Client: The target is NADPH-dependent 7-cyano-7-deazaguanine reductase from the FCB group.

Target sequence: MGSEENRSLVTVPNPEPDCRYTVTFRYSEFTALYPTTFEPVFATVSIRYVPGETCLETVSLKRYLGTFRNETMFYEGLVNRILDDLVSACKPREMDVTGAFTVRGGIESSVSARYLSGGSDD

Starting nanobody, numbered sequentially along the chain: EVQLVESGGGQVETGGSLRLSCQASGSTFSDYDMAWFRQRPGKEREFVATIGAKTGLATYGSSVKGRFTISRDNAKSTVYLQMNSLKPEDTAVYYCYAQKWGGESWGQGTQVTVSS

A model of the two together, with the target as the first chain:
């Protein structure tokens, strides 16, 4: 199926543009492939953002996250790619993306990345 | 397929600085997320830094945050790693890495040696 169409993120107008509030998504079924071994990696992906003019539409966001299942990326690449794509799509005032990856060998891995709109004009 | 060539490696004293460069060719550089990895003797390859293709947001490994800075120049098809306050444990082969949807590429690596 056309993976590029499934990567399209849909946004909707922010219903409360004058109000500062936080939107949170948690996607517990995230999976992708690790580059050197091609083994599946599993994670819970958490997204928190303060909307600007638009909000992420939930069905497209879930579909977008599902498109990673056959992609080969390191943990930090996954998190940074998601942040980069979501910031580009909805231009939030701020956003955090955290990946909580399933442990191999008894070590839990968590990767976080953050965007602040005030810092992007540098 | 993108081809990656690292440069700027060498020997430096503890506390010193080096700037690594990675020149990309053969594809549209601006489509790629870029990253640096390193491999210390006898250890697995580990993440150092990444920089996003769309917004230029950077993420760093905990051992290098505050000392290393990743940057990119799309006009020159080049990604850089500025390494400051170098320590002997930074001694490694440093690899450039490029990633886009459906594709990835590695450089051949450049040696960095930090002496005491």
């Amino acid at each position: 199926m056309g993976s590029e169409e499934n990567r399209s993120l849909v946004t909707v107008p922010n219903p409360e543009p004058d109000c500062r509030y936080t939107v949170t998504f948690r996607y517990s079924e995230f999976t992708a492939l690790y580059p050197t071994t091609f083994e599946p990696v599993f994670a819970t992906v958490s997204i928190r953002y303060v909307p600007g003019e638009t909000c992420l539409e939930t069905v497209s966001l879930k579909r977008y996250l599902g498109t990673f299942r056959n992609e080969t990326m390191f943990y930090e690449g996954l998190v940074n790619r998601i942040l980069d794509d979501l910031v580009s799509a909805c231009k939030p005032r701020e956003m955090d993306v955290t990946g909580a990856f399933t442990v191999r060998g008894g070590i839990e891995s968590s990767v976080s990345a953050r965007y602040l709109s005030g810092g992007s004009d540098d | 397929e993108v081809q990656l060539v690292e440069s700027g490696g060498g020997q430096v004293e503890t506390g010193g600085s080096l700037r690594l460069s990675c020149q990309a060719s053969g594809s549209t550089f601006s489509d790629y997320d870029m990253a640096w990895f390193r491999q210390r003797p006898g250890k697995e390859r580990e993440f150092v830094a990444t920089i996003g293709a769309k917004t230029g947001l950077a993420t760093y490994g905990s051992s290098v945050k505050g000392r290393f800075t990743i940057s990119r120049d799309n006009a020159k098809s080049t990604v850089y790693l500025q390494m400051n306050s170098l320590k002997p444990e930074d001694t490694a082969v440093y690899y450039c890495y490029a990633q886009k949807w459906g594709g990835e590429s590695w450089g051949q690596g450049t040696q960095v040696t930090v002496s005491s």

Consultant: All structures and effects discussed here are computed predictions, and real binding may differ.

Client: What does K54R in the nanobody's CDR2 do?

Consultant: It is predicted to impair binding severely. Lys54 forms a salt bridge with target Asp85, rests against Asp84 and Ser88, and hydrogen-bonds to Asp84 through its backbone. Arginine keeps the charge but yields no reliable complex, suggesting that charge alone is insufficient.

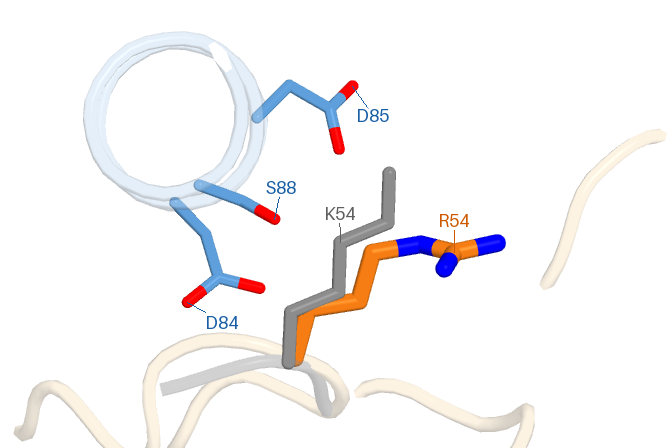
K54R overlaid on the earlier pose near target Asp84, Asp85 and Ser88, with the old side chain gray, the new one orange and target residues blue. Each close-up shows one of several predicted models, with close polar atoms joined by dashes; the text follows the consensus of the predictions, so the two can differ.

Client: And Y97W, in CDR3?

Consultant: This candidate is also predicted to impair binding greatly. Tyr97 lies against target Phe74, whereas the tryptophan version cannot be placed with confidence. The larger ring may not fit.

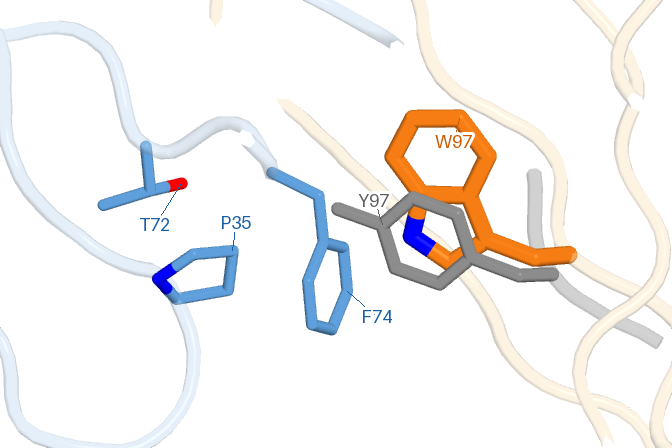
Y97W beside target Pro35, Thr72 and Phe74.

Client: How does L57I in CDR2 fare?

Consultant: It is predicted to improve binding and becomes the best design so far. Isoleucine keeps leucine's backbone hydrogen bond to target Asn80 and its packing with Leu83 and Tyr115, and adds Val87. Branching nearer the backbone seems to suit this hydrophobic patch. Binder Ala53 also gains a backbone hydrogen bond to target Asp84, though binder Lys54 and Thr55 stop packing there.

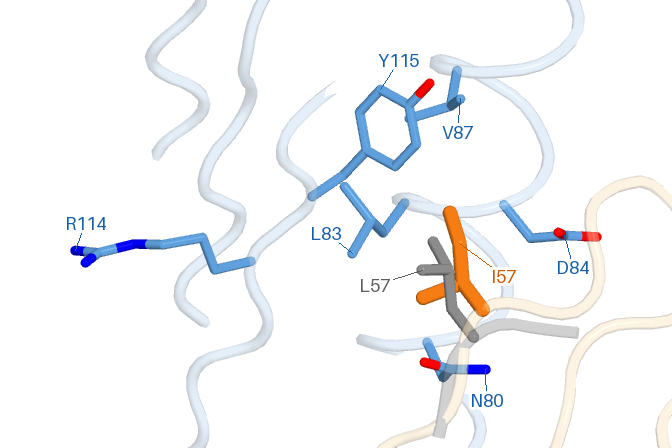
L57I among target Asn80, Leu83, Val87 and Tyr115.

Client: What about K54S?

Consultant: Serine is predicted to impair binding sharply, and no dependable pose emerges. Short and neutral, it cannot replace the salt bridge to target Asp85. Given the arginine result, both lysine's charge and its shape probably matter.

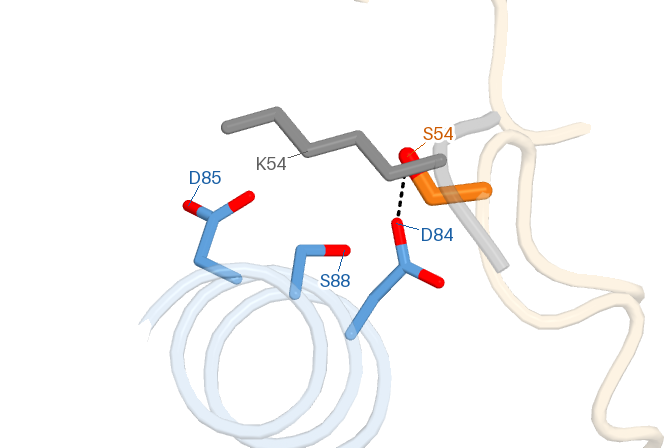
K54S with target Asp84, Asp85 and Ser88.

Client: What happens with W101F in CDR3?

Consultant: Predicted binding is about the same, so tryptophan stays. Phenylalanine retains contact with target Arg7, Phe68, Glu71 and Arg81 and adds Met73, so a single ring appears sufficient.

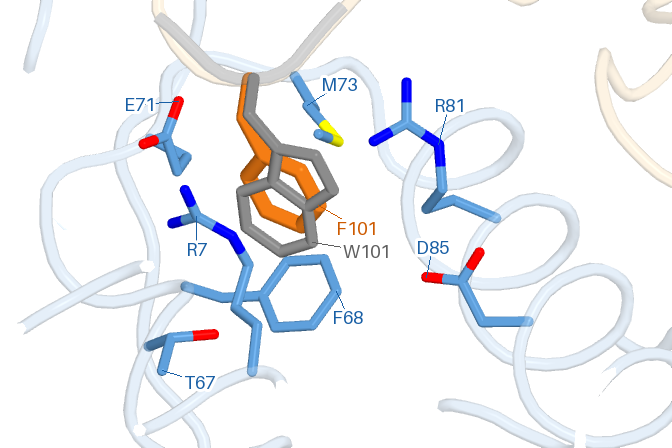
W101F amid target Arg7, Phe68, Glu71, Met73 and Arg81.

Client: And T50V, in CDR2?

Consultant: This mutation is predicted to improve binding and is carried forward with L57I. Both side chains sit against target Asn80, but valine has a methyl in place of the hydroxyl, which may be easier to bury. The contacts don't explain the gain: some disappear, including binder Gln99's hydrogen bond to the backbone of target Thr72.

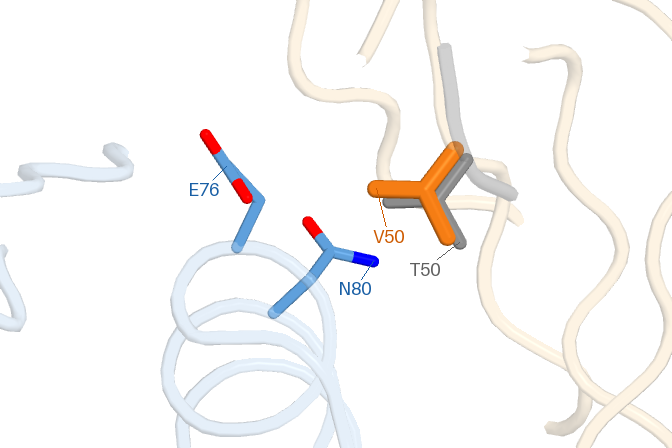
T50V next to target Glu76 and Asn80.

Client: What comes of V50T+W101P?

Consultant: The pair is predicted to impair binding heavily. Threonine still touches target Asn80 but undoes the previous gain. Proline keeps only target Arg7, giving up Phe68, Glu71 and Arg81, and binder Tyr97 loses its packing with target Phe74. Removing the aromatic ring probably adds to the cost, though proline isn't tested alone.

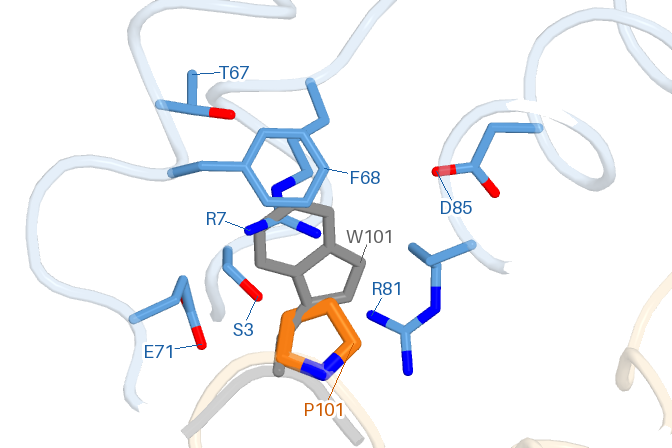
W101P with target Arg7, Phe68, Glu71 and Arg81.

Client: How about G52F in CDR2?

Consultant: It is predicted to impair binding drastically. Gly52 only grazes target Asn80 and Asp84, and phenylalanine leaves the docking uncertain. There may be no room for a ring so close to that helix.

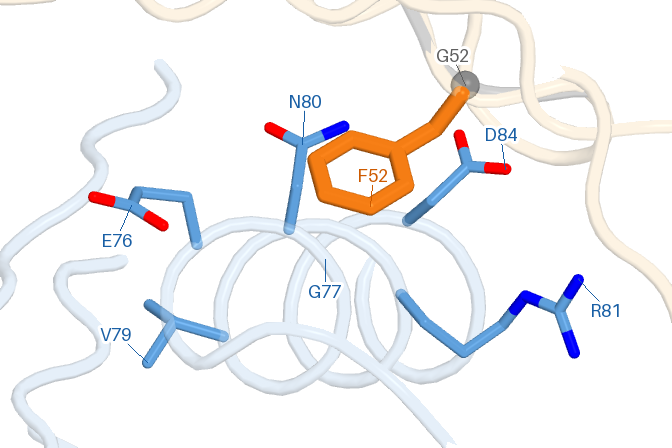
G52F overlaid on the earlier pose near target Gly77, Asn80, Arg81 and Asp84.

Client: What does K100R do in CDR3?

Consultant: It leaves predicted binding essentially unchanged and isn't kept. Lysine merely brushes target Glu71 and Arg81, and arginine is similarly peripheral while also skimming Met73. Neither seems to contribute much.

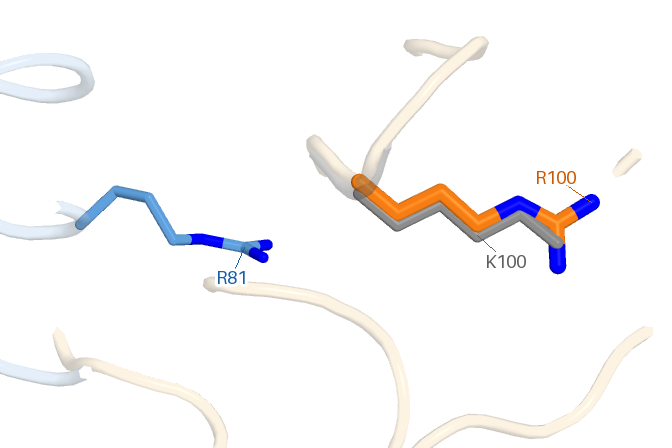
K100R near target Arg81.

Client: And Y97F+G102S, in the same loop?

Consultant: Little change in binding is predicted, so neither is adopted. Phenylalanine still meets target Phe74, suggesting that tyrosine's hydroxyl is dispensable. Serine loses glycine's backbone hydrogen bond to target Glu71, perhaps offset by gains such as binder Gln99's restored bond to target Thr72.

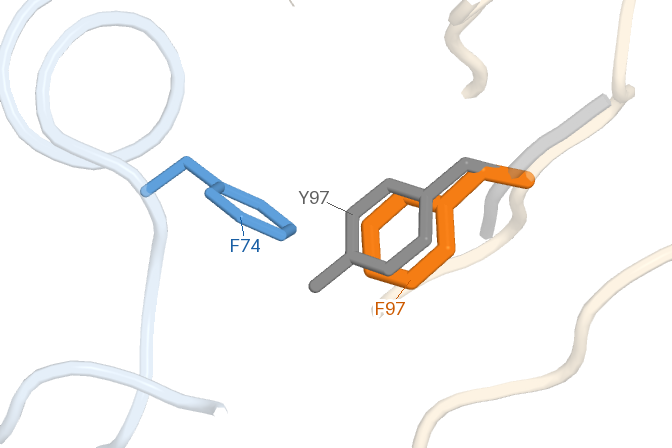
Y97F beside target Phe74.

Client: How does V50L+A58Y in CDR2 compare?

Consultant: Together they are predicted to impair binding greatly. Leucine still contacts target Asn80, while position 58 trades a faint contact with Asn80 for one with target Gly119. Binder Ile57 loses its backbone hydrogen bond to Asn80. The added bulk may displace CDR2, but either mutation could be responsible.

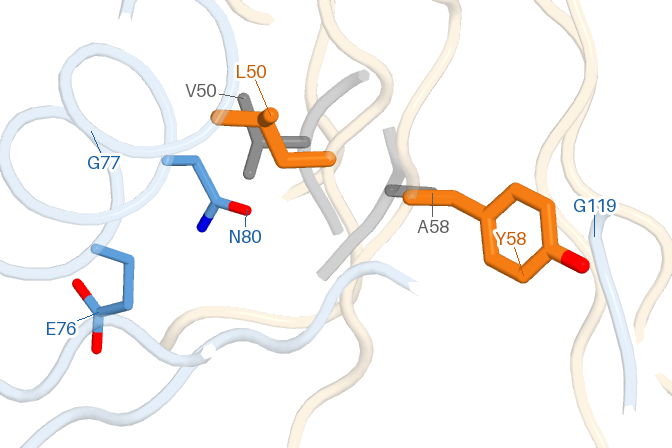
V50L+A58Y with target Glu76, Gly77, Asn80 and Gly119.

Client: What about I57G+A58L?

Consultant: This candidate is predicted to impair binding severely and has no trustworthy pose. Glycine removes the side chain that covers target Leu83, Val87 and Tyr115, and may loosen the loop. Leucine adds bulk where alanine hardly reaches the target. Their effects can't be separated.

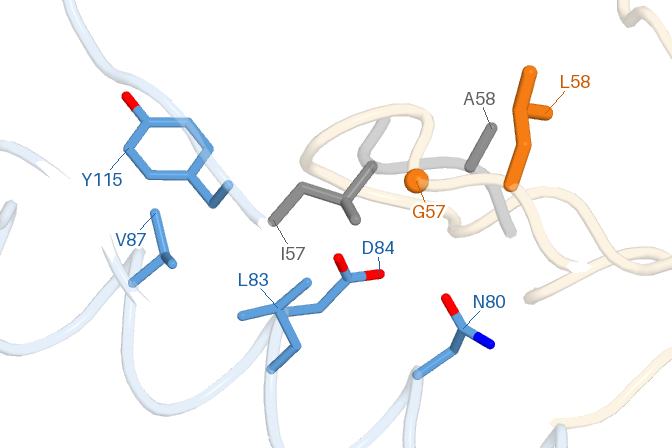
I57G+A58L near target Asn80, Leu83, Val87 and Tyr115.

Client: And W101F+E104F, in CDR3?

Consultant: The combination is predicted to improve binding, and both mutations join the best design so far. Phe101 preserves tryptophan's contacts. Glu104 scarcely reaches target Pro35 and Thr72, whereas Phe104 settles against Phe38 and Thr72. Since W101F alone is neutral in an earlier design, the gain probably comes from this new aromatic packing.

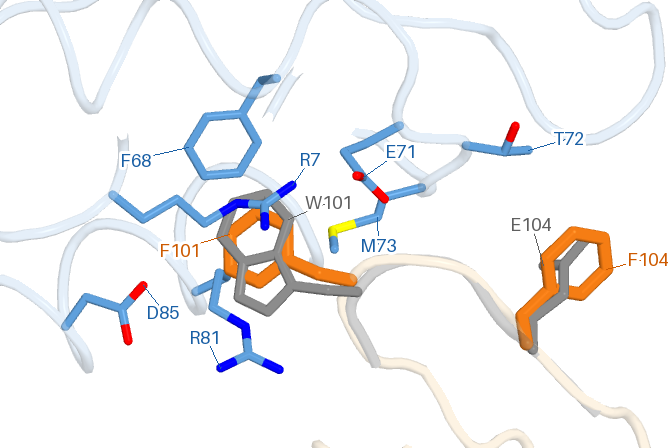
W101F+E104F with target Arg7, Phe68, Glu71, Thr72 and Arg81.

Client: What is the result for T55S+F101T?

Consultant: It is predicted to impair binding and is set aside. In CDR2, serine still hydrogen-bonds to target Asp84, adds a bond to Ser88 and shifts its packing from Ser88 to Val87. Thr101 keeps only target Glu71, losing Arg7, Phe68 and Arg81. The missing ring plausibly outweighs the new hydrogen bonds, although neither mutation is isolated.

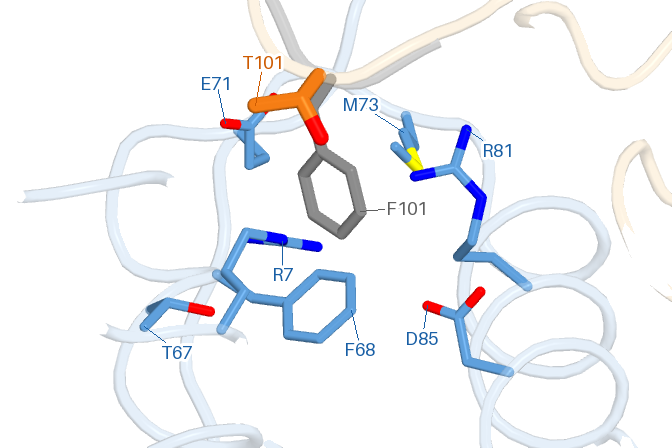
F101T among target Arg7, Phe68, Glu71 and Arg81.

Client: How does I57Y do?

Consultant: Tyrosine here is predicted to impair binding sharply. It keeps the backbone bond to target Asn80 and the contact with Leu83, but exchanges Val87 and Tyr115 for Arg114. The patch apparently prefers a compact aliphatic group to a long ring with a polar tip.

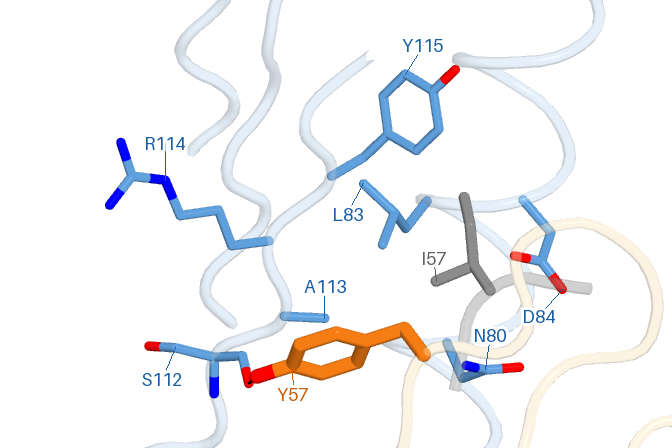
I57Y beside target Asn80, Leu83, Arg114 and Tyr115.

Client: And T59P, in CDR2?

Consultant: That is predicted to impair binding heavily too. Thr59 hydrogen-bonds to target Asn80 and touches Ala113, while proline only leans on Asn80. Losing the hydroxyl and constraining the backbone could both contribute.

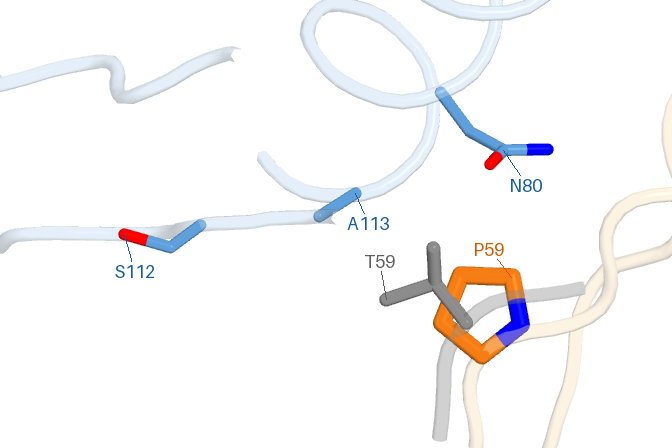
T59P with target Asn80, Ser112 and Ala113.

Client: What does D33Q in CDR1 do?

Consultant: Predicted binding holds roughly steady, so aspartate stays. Asp33 forms a salt bridge with target Arg81 but sits near the like-charged Asp84. Glutamine instead hydrogen-bonds to target Asn80 and the Gly77 backbone. New bonds and reduced repulsion may balance the lost attraction.

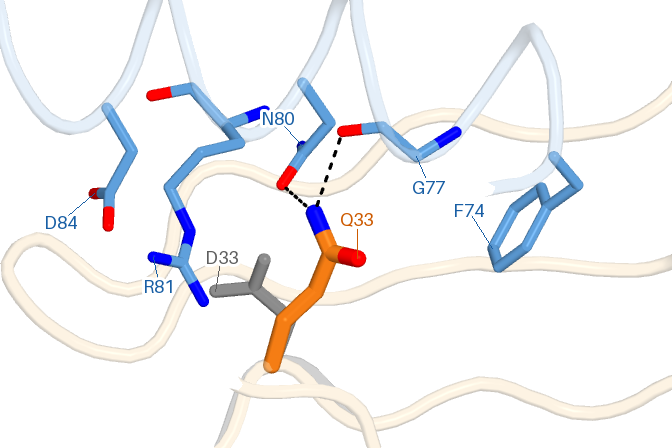
D33Q near target Gly77, Asn80, Arg81 and Asp84.

Client: Which design is best overall?

Consultant: The one carrying T50V+L57I+W101F+E104F. These mutations are predicted to improve binding greatly over the start, and the interface is modelled with confidence.

Its sequence: EVQLVESGGGQVETGGSLRLSCQASGSTFSDYDMAWFRQRPGKEREFVAVIGAKTGIATYGSSVKGRFTISRDNAKSTVYLQMNSLKPEDTAVYYCYAQKFGGFSWGQGTQVTVSS

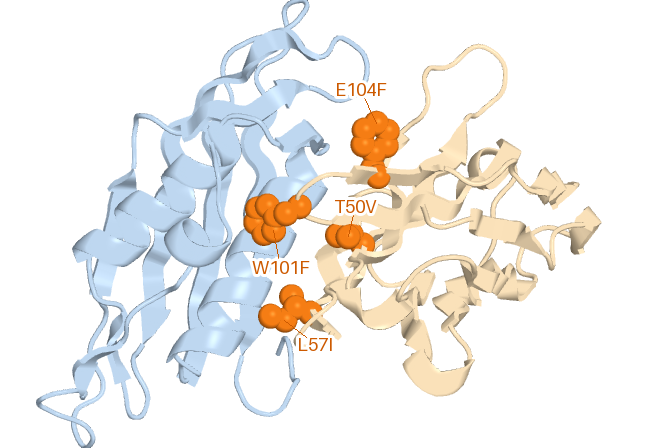
The final complex, with the target pale blue, the binder pale orange and side chains that differ from the start as orange spheres.

Client: So what does this target want from a binder?

Consultant: In CDR2, the predictions favor compact, branched hydrophobic residues: Val50 against target Asn80, and Ile57 against target Leu83, Val87 and Tyr115. Around them they favor polar partners, with binder Lys54 paired to target Asp85, Thr55 to Asp84 and Thr59 to Asn80.

In CDR3 they favor aromatics: tyrosine or probably phenylalanine at 97 for target Phe74, phenylalanine or tryptophan at 101 for the surface around target Phe68 and Arg81, and phenylalanine at 104 for target Phe38 and Thr72. Glutamine at binder position 33 and arginine at 100 are tolerated.

The predictions argue against replacing Lys54, and against phenylalanine at 52, tyrosine at 57, proline at 59 or tryptophan at 97. Less directly, the paired mutations warn against losing the ring at 101, stripping the side chain from 57 or adding bulk at 50 and 58.